Side-chain swaps in a nanobody against a Streptomyces STAS domain protein

The nanobody covered a surface made of a proline-rich loop, an adjoining helix and nearby strand residues. Its target was a STAS domain-containing protein from Streptomyces, of which the sequence used may be a single domain. All structures and binding effects described here were computed, and none were measured.

Target sequence: MLVSHALKDGVLHLRLLRELDVTSRAAAALEIEAIVSAYRPGRVLLEFPTPCPSPASFSALARARRMCASLGIALTASGPGSVPLQAPGSAPPARTA

Starting nanobody: QVQLVESGGGLVQAGGSLRLSCAASGSTSGIDRMGWYRQAPGKQRDFLAVIFRGGRTYYADSVKGRFTISRDNAKNTAYLQMNSLKVEDTAVYYCAARDRRSGYSDYWGQGTQVTVSS

This is the structural model for those sequences.
């Protein structure tokens, strides 16, 4: 398994579980395509495991982007899951209803 | 180790341009990739662009054609030229770099604020 996923508020969140290389990029692209095909979301958010992904990761992204474009699905890429802005603000946002 | 310092952020009107710089210092000989991200409050840190040592670049669809990443190897500096700015480009912009040495080390800058007014 190279890709984990979750559907939240109509957005399909995908996470690459590790940096890809030439031996893993096709498998990751197939996993992404299968998940997107199953959910058919309006929007996909793909999270990289590292700030500066490998060329193989961008190859898999390009393939995923072509599929999403053909289906009218918006795709955005993001960095690793940490949120750097919390340090400057220090006070957490109100999360209670 | 490596330190990254962004500069060039500020206030600009919609339709305007801005050039960000990211100067790398310290043990920089191993850096093979430099990239840019941005984060608006309450949002994830979005990928914008990356440039490899050999000059290869990749861009997010949202900025392709408007933003250009480049690097000056003599100065160990990456640049992000941002044209046709929109209010939705308002964010803190972060530089990132990756060192190719064993274990691959990732580095982030402190961020620079870009505010686009209508």
């Amino acid at each position: 398994m190279l890709v984990s996923h979750a559907l939240k508020d109509g957005v399909l969140h995908l996470r690459l579980l590790r940096e890809l290389d030439v031996t893993s990029r096709a498998a990751a692209a197939l996993e992404i395509e299968a998940i997107v095909s199953a959910y058919r979301p309006g929007r996909v958010l793909l999270e990289f495991p590292t700030p500066c992904p490998s060329p193989a990761s961008f190859s898999a992204l390009a393939r995923a982007r072509r599929m999403c474009a053909s289906l009218g699905i918006a795709l955005t890429a993001s960095g690793p899951g940490s949120v750097p802005l919390q340090a400057p603000g220090s006070a957490p946002p109100a999360r209670t209803a | 180790q490596v330190q990254l310092v962004e500069s060039g952020g500020g206030l600009v009107q919609a339709g305007g341009s801005l050039r960000l710089s990211c100067a790398a210092s310290g043990s920089t000989s191993g850096i093979d990739r430099m990239g840019w991200y941005r984060q608006a409050p309450g949002k994830q840190r979005d990928f914008l662009a990356v440039i490899f040592r050999g000059g290869r670049t990749y861009y997010a669809d949202s900025v392709k054609g408007r933003f250009t990443i480049s690097r000056d190897n003599a100065k160990n500096t990456a640049y992000l030229q941002m044209n046709s700015l929109k209010v939705e480009d308002t964010a803190v912009y972060y530089c990132a770099a990756r060192d190719r040495r064993s274990g691959y080390s990732d580095y982030w800058g402190q961020g620079t604020q870009v505010t686009v007014s209508s």

Residues are numbered sequentially along each chain, without an antibody numbering scheme. In the starting model, binder R33, Y37, R98, D106 and W108 gathered around the target loop from T50 to C52, and both arginines formed salt bridges with target E19. Binder V50, F52 and Y58, in CDR2, covered the target helix at P55 and F58. In the binder's framework, R45 and F47 made backbone hydrogen bonds with target G79 and A77, and D61 paired with target R65. Each step altered the binder and was compared with the best design so far.

Step 1. Swapping Y to L at position 58, in CDR2, was predicted to be strongly deleterious. The tyrosine had rested against target P55 and F58, and with leucine the binder could not be placed with confidence. A flat ring suits proline and phenylalanine neighbours, and a shorter, branched side chain probably could not cover the same area. The swap was dropped.

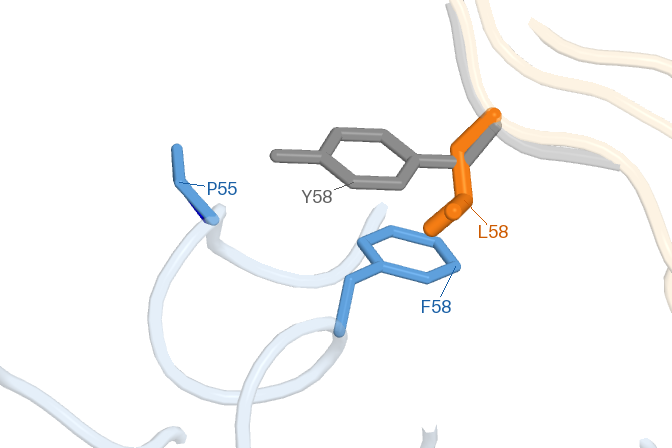
Y to L at binder position 58, with the old side chain in gray, the new one in orange, and target P55 and F58 in blue. These views use one predicted model apiece and draw its polar contacts as dashes; a bond that most other predictions lack is treated as absent in the text.

Step 2. R to G at position 33, in CDR1, and R to F at position 98, in CDR3, together made predicted binding much weaker. Both arginines had paired with target E19, while R33 hydrogen-bonded to the backbone of target C52 and R98 to target T50. Neither replacement has a side chain able to make such bonds, which may explain why no reliable complex emerged. The starting design was retained.

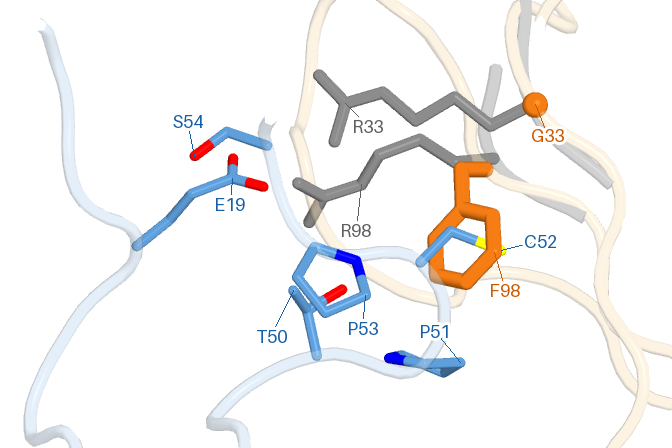
R to G at position 33 and R to F at position 98, beside target E19 and T50 through S54.

Step 3. The calculation heavily disfavored F to W at position 52, in CDR2, combined with R to M at position 98. Binder F52 had lain against target P55, where tryptophan might have been too bulky. Methionine kept much of arginine's length but lacked its charge for target E19 and its hydrogen-bond donors for T50. Either swap could have left the binding mode unresolved, and neither was kept.

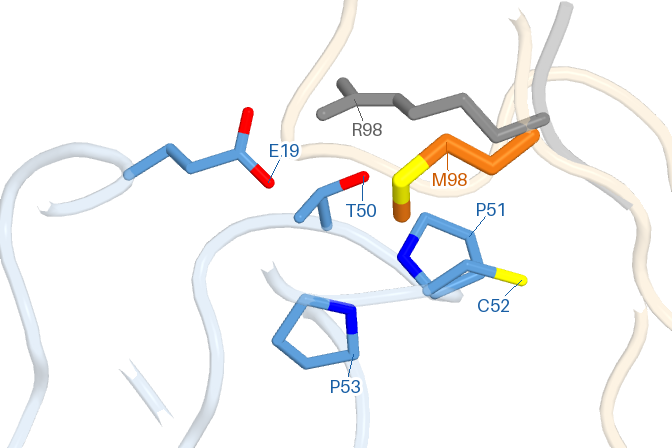
R to M at position 98, near target E19 and T50 through P53.

Step 4. R to L at position 33 with F to L at position 52 was predicted to diminish binding sharply. The first swap removed the group that bonded to target E19 and the C52 backbone, and the second took the ring away from target P55. With no trustworthy model of the bound variant, the two effects could not be told apart. Both were discarded.

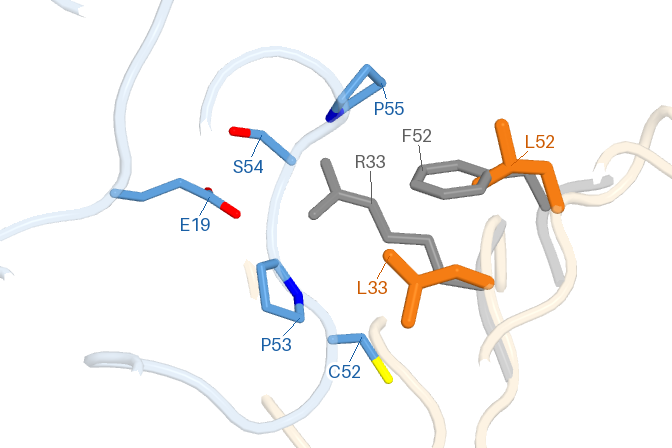
R to L at position 33 and F to L at position 52, with target E19 and C52 through P55.

Step 5. R to F at position 33, on its own, gave far weaker predicted binding. The arginine had touched target C52 and bonded to its backbone and to E19, whereas the variant found no definite placement. A rigid, nonpolar ring was probably a poor partner for the loop's backbone groups. The starting sequence remained the best design so far.

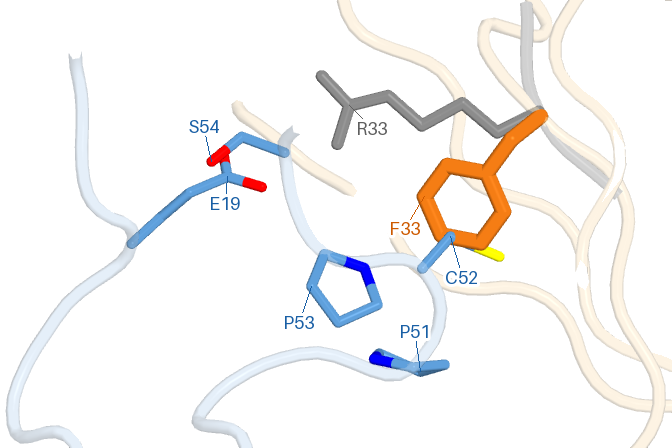
R to F at position 33, alongside target E19 and P51 through S54.

Step 6. G to S at position 54 and Y to F at position 58, both in CDR2, were together predicted to be beneficial. The new phenylalanine lay against target P55 and F58 as the tyrosine had, so that packing did not require the hydroxyl. Binder position 54 made no lasting target contact before or after. A less polar ring may have suited the patch, or serine may have stiffened CDR2, but the contacts did not settle the cause. Both swaps were carried forward.

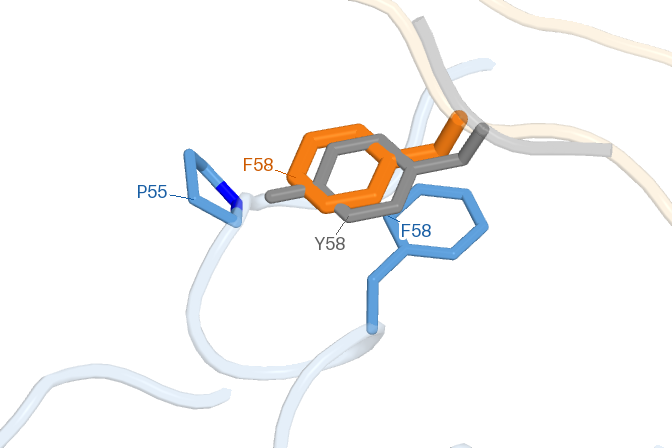
Y to F at binder position 58, with target P55 and F58.

Step 7. Predicted binding became much weaker with R to D at position 33 and A to M at position 96, in CDR3. Aspartate put a negative charge where arginine had paired with target E19, inviting repulsion. Binder A96 had only grazed target P51 and C52, and there may have been too little room for methionine. The complex could not be modelled reliably, and the pair was set aside.

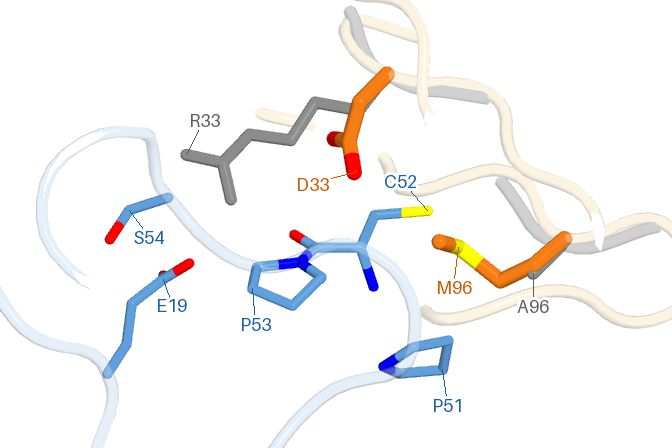
R to D at position 33 and A to M at position 96, near target E19 and P51 through S54.

Step 8. V to T at position 50, in CDR2, along with F to W at position 52, was predicted to be highly deleterious. Binder V50 had contacted target F58, with binder F52 on target P55, but the variant had no dependable pose. Threonine is close to valine in shape, yet would bring a hydroxyl to this nonpolar patch. Tryptophan again came with a second swap, so its own cost was unknown. Neither was adopted.

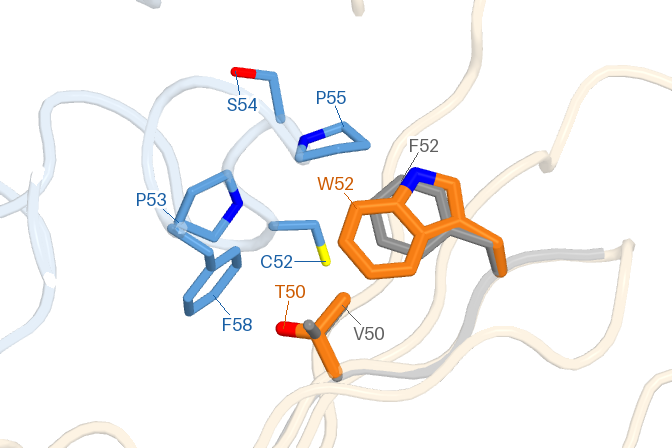
V to T at position 50 and F to W at position 52, with target C52 through P55 and F58.

Step 9. V to F at position 50 plus D to W at position 106, in CDR3, was strongly disfavored by the calculation. Binder D106 had hydrogen-bonded to target T50 and leaned on P51, while the compact valine met target F58. Crowding at either site, or loss of the aspartate's bond, could account for the binder's uncertain placement. The design from step 6 stood.

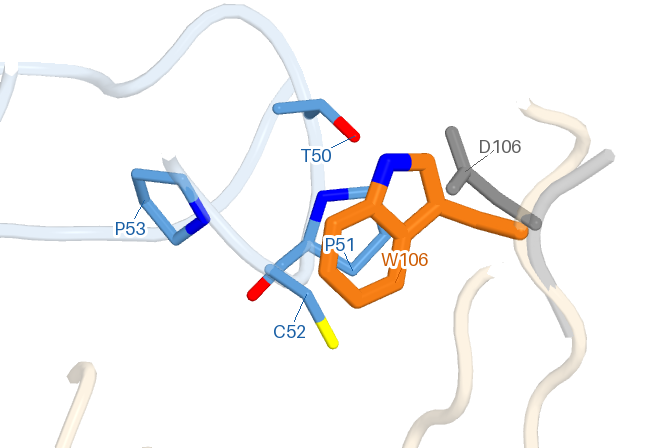
D to W at position 106, beside target T50 through P53.

Step 10. R to Q at position 33, on its own, was predicted to boost binding. Glutamine gave up the salt bridge to target E19 and the contact with S54, but stayed against C52 and hydrogen-bonded to the P53 backbone. Binder R98 and D106 each gained a hydrogen bond to the backbone of target C52. Binder F52 also reached target F58, while binder F58 lost touch with target P55. A shorter, neutral amide may have let the loop settle against CDR3, with binder R98 sufficient to balance target E19. The swap was kept.

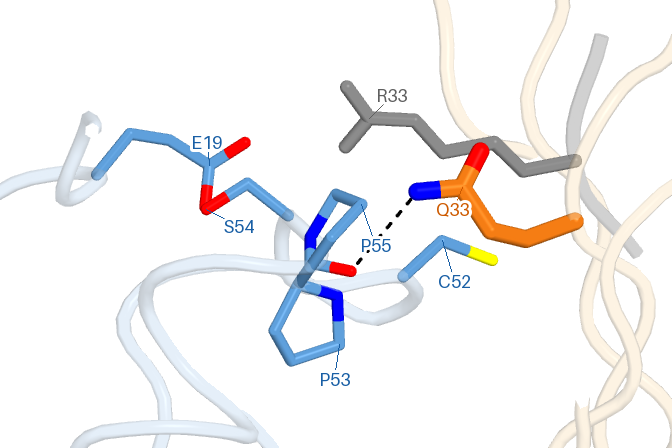
R to Q at position 33, alongside target E19 and C52 through P55.

Step 11. A to E at position 96 was predicted to diminish binding greatly. Alanine had sat just within reach of target P51 and C52, and glutamate yielded no convincing complex. As with the methionine in step 7, size was a plausible problem, here perhaps compounded by burying a charge. Alanine stayed.

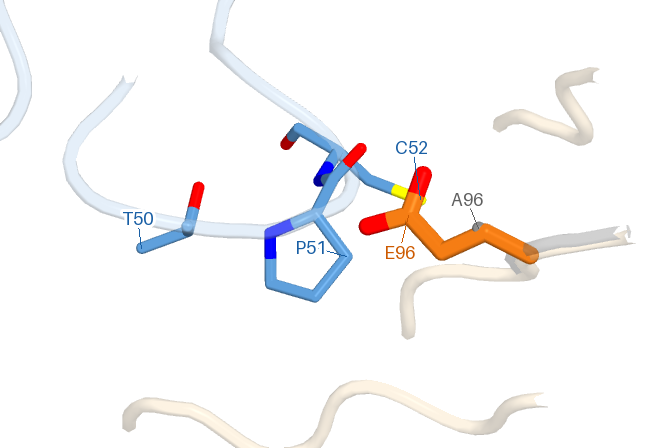
A to E at position 96, near target T50, P51 and C52.

Step 12. S to R at position 105 and Y to F at position 107, both in CDR3, made predicted binding stronger. Neither position held a consistent target contact before or after, although binder D106, between them, gained packing against target C52. The effect may therefore have been indirect, through the shape of CDR3, and could not be assigned to either swap alone. Both entered the best design so far.

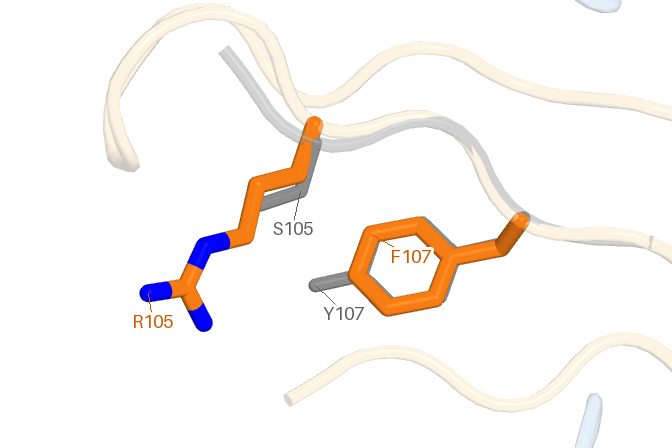
S to R at position 105 and Y to F at position 107, with no target residue close enough to be drawn.

Step 13. F to L at position 58 was heavily disfavored by the calculation. By this point the binder's ring lay along target F58, L61, A62 and R65, and with leucine the docking became uncertain. This echoed step 1 and suggested that the helix called for a broad ring, beyond simple hydrophobicity. Phenylalanine was retained.

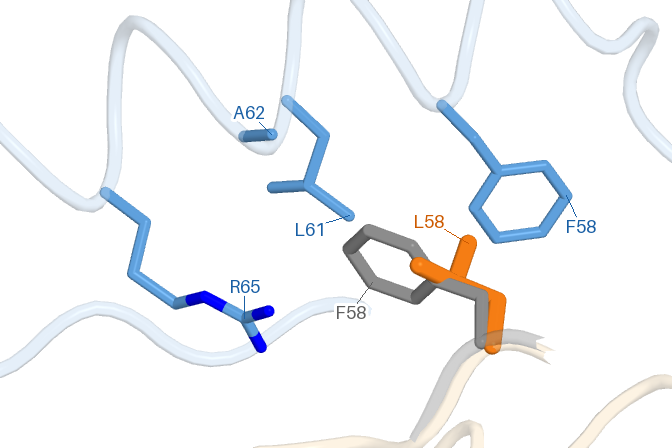
F to L at binder position 58, with target F58, L61, A62 and R65.

Step 14. Q to F at position 33 together with F to N at position 58 left predicted binding far weaker. Glutamine had been hydrogen-bonding to the backbone of target C52 and P53, which a phenylalanine side chain cannot do. Asparagine was probably too small and polar to replace the ring on the target helix. No clear binding mode remained, and both swaps were dropped.

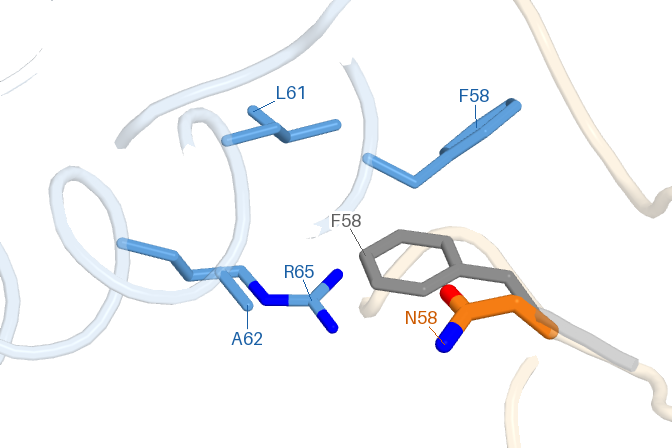
F to N at binder position 58, near target F58, L61, A62 and R65.

Step 15. D to I at position 106 was predicted to be severely deleterious. The aspartate had nestled against target P51 and C52 and hydrogen-bonded to T50 and the C52 backbone. Isoleucine offers packing but no polar side-chain atoms, and the variant could not be positioned reliably. Consistent with step 9, the site appeared to favor a small hydrogen-bond acceptor, and aspartate stayed.

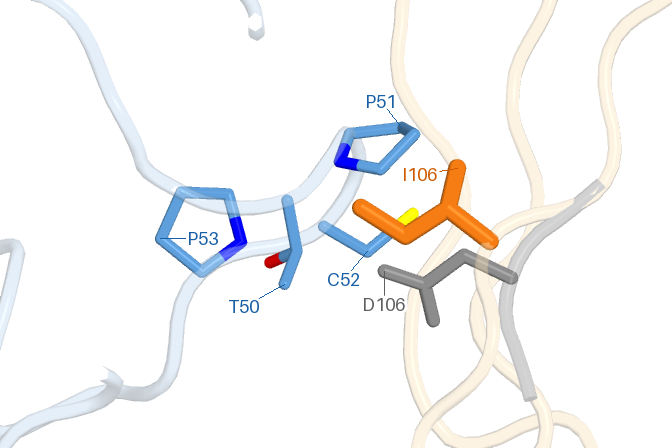
D to I at position 106, beside target T50 through P53.

Step 16. Q to L at position 33 with F to H at position 58 was predicted to diminish binding sharply. Leucine resembles glutamine in size but lacks the amide that bonded to the target loop. Histidine kept a ring, though a smaller and more polar one that may have matched target F58 and L61 poorly. The modelled complex was too uncertain to separate these explanations, and neither swap was kept.

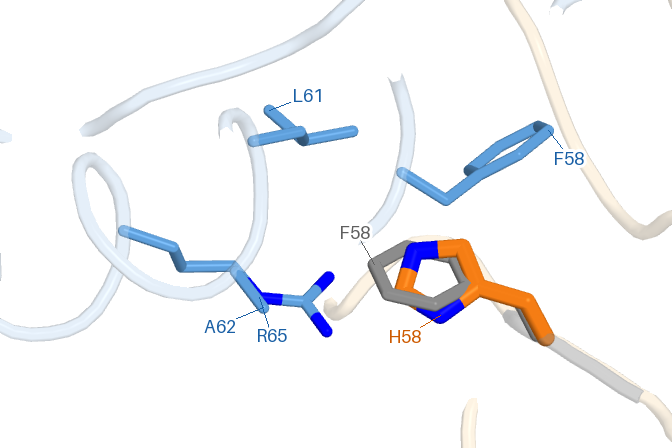
F to H at binder position 58, alongside target F58, L61, A62 and R65.

The best design overall was the one from step 12: QVQLVESGGGLVQAGGSLRLSCAASGSTSGIDQMGWYRQAPGKQRDFLAVIFRSGRTFYADSVKGRFTISRDNAKNTAYLQMNSLKVEDTAVYYCAARDRRSGYRDFWGQGTQVTVSS

It carried R to Q at position 33, G to S at position 54, Y to F at position 58, S to R at position 105 and Y to F at position 107. Its predicted binding was far stronger than that of the starting nanobody, and its interface was modelled with confidence.

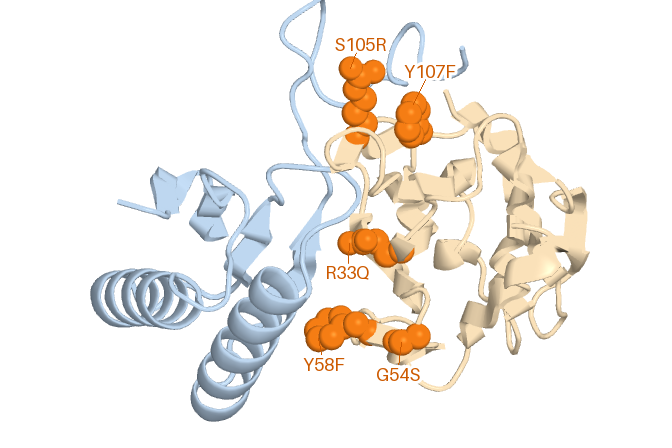
The whole final complex, with the target in pale blue, the binder in pale orange and the side chains that differ from the start as orange spheres.

Against the target loop from T50 to P53, the predictions favored hydrogen-bonding side chains. These were a neutral amide at binder position 33, a compact aspartate at 106, and an arginine at 98 that also paired with target E19. Beside them, small alanine suited position 96. Against the target helix, they favored nonpolar packing, with phenylalanine at binder position 58 supported by V50 and F52. The evidence for binder positions 50, 52 and 98 was less direct, since they changed only in paired swaps. Binder Y37, R45, F47, D61 and W108 supplied framework contacts but were never varied.

The predictions argued against nonpolar side chains at binder positions 33 and 106, larger ones at 96, and smaller or more polar substitutes for the ring at 58. Variants with a new negative charge at 33 or 96 also fared badly. Overall, they favored a binder that offered hydrogen bonds to the loop and aromatic rings to the helix.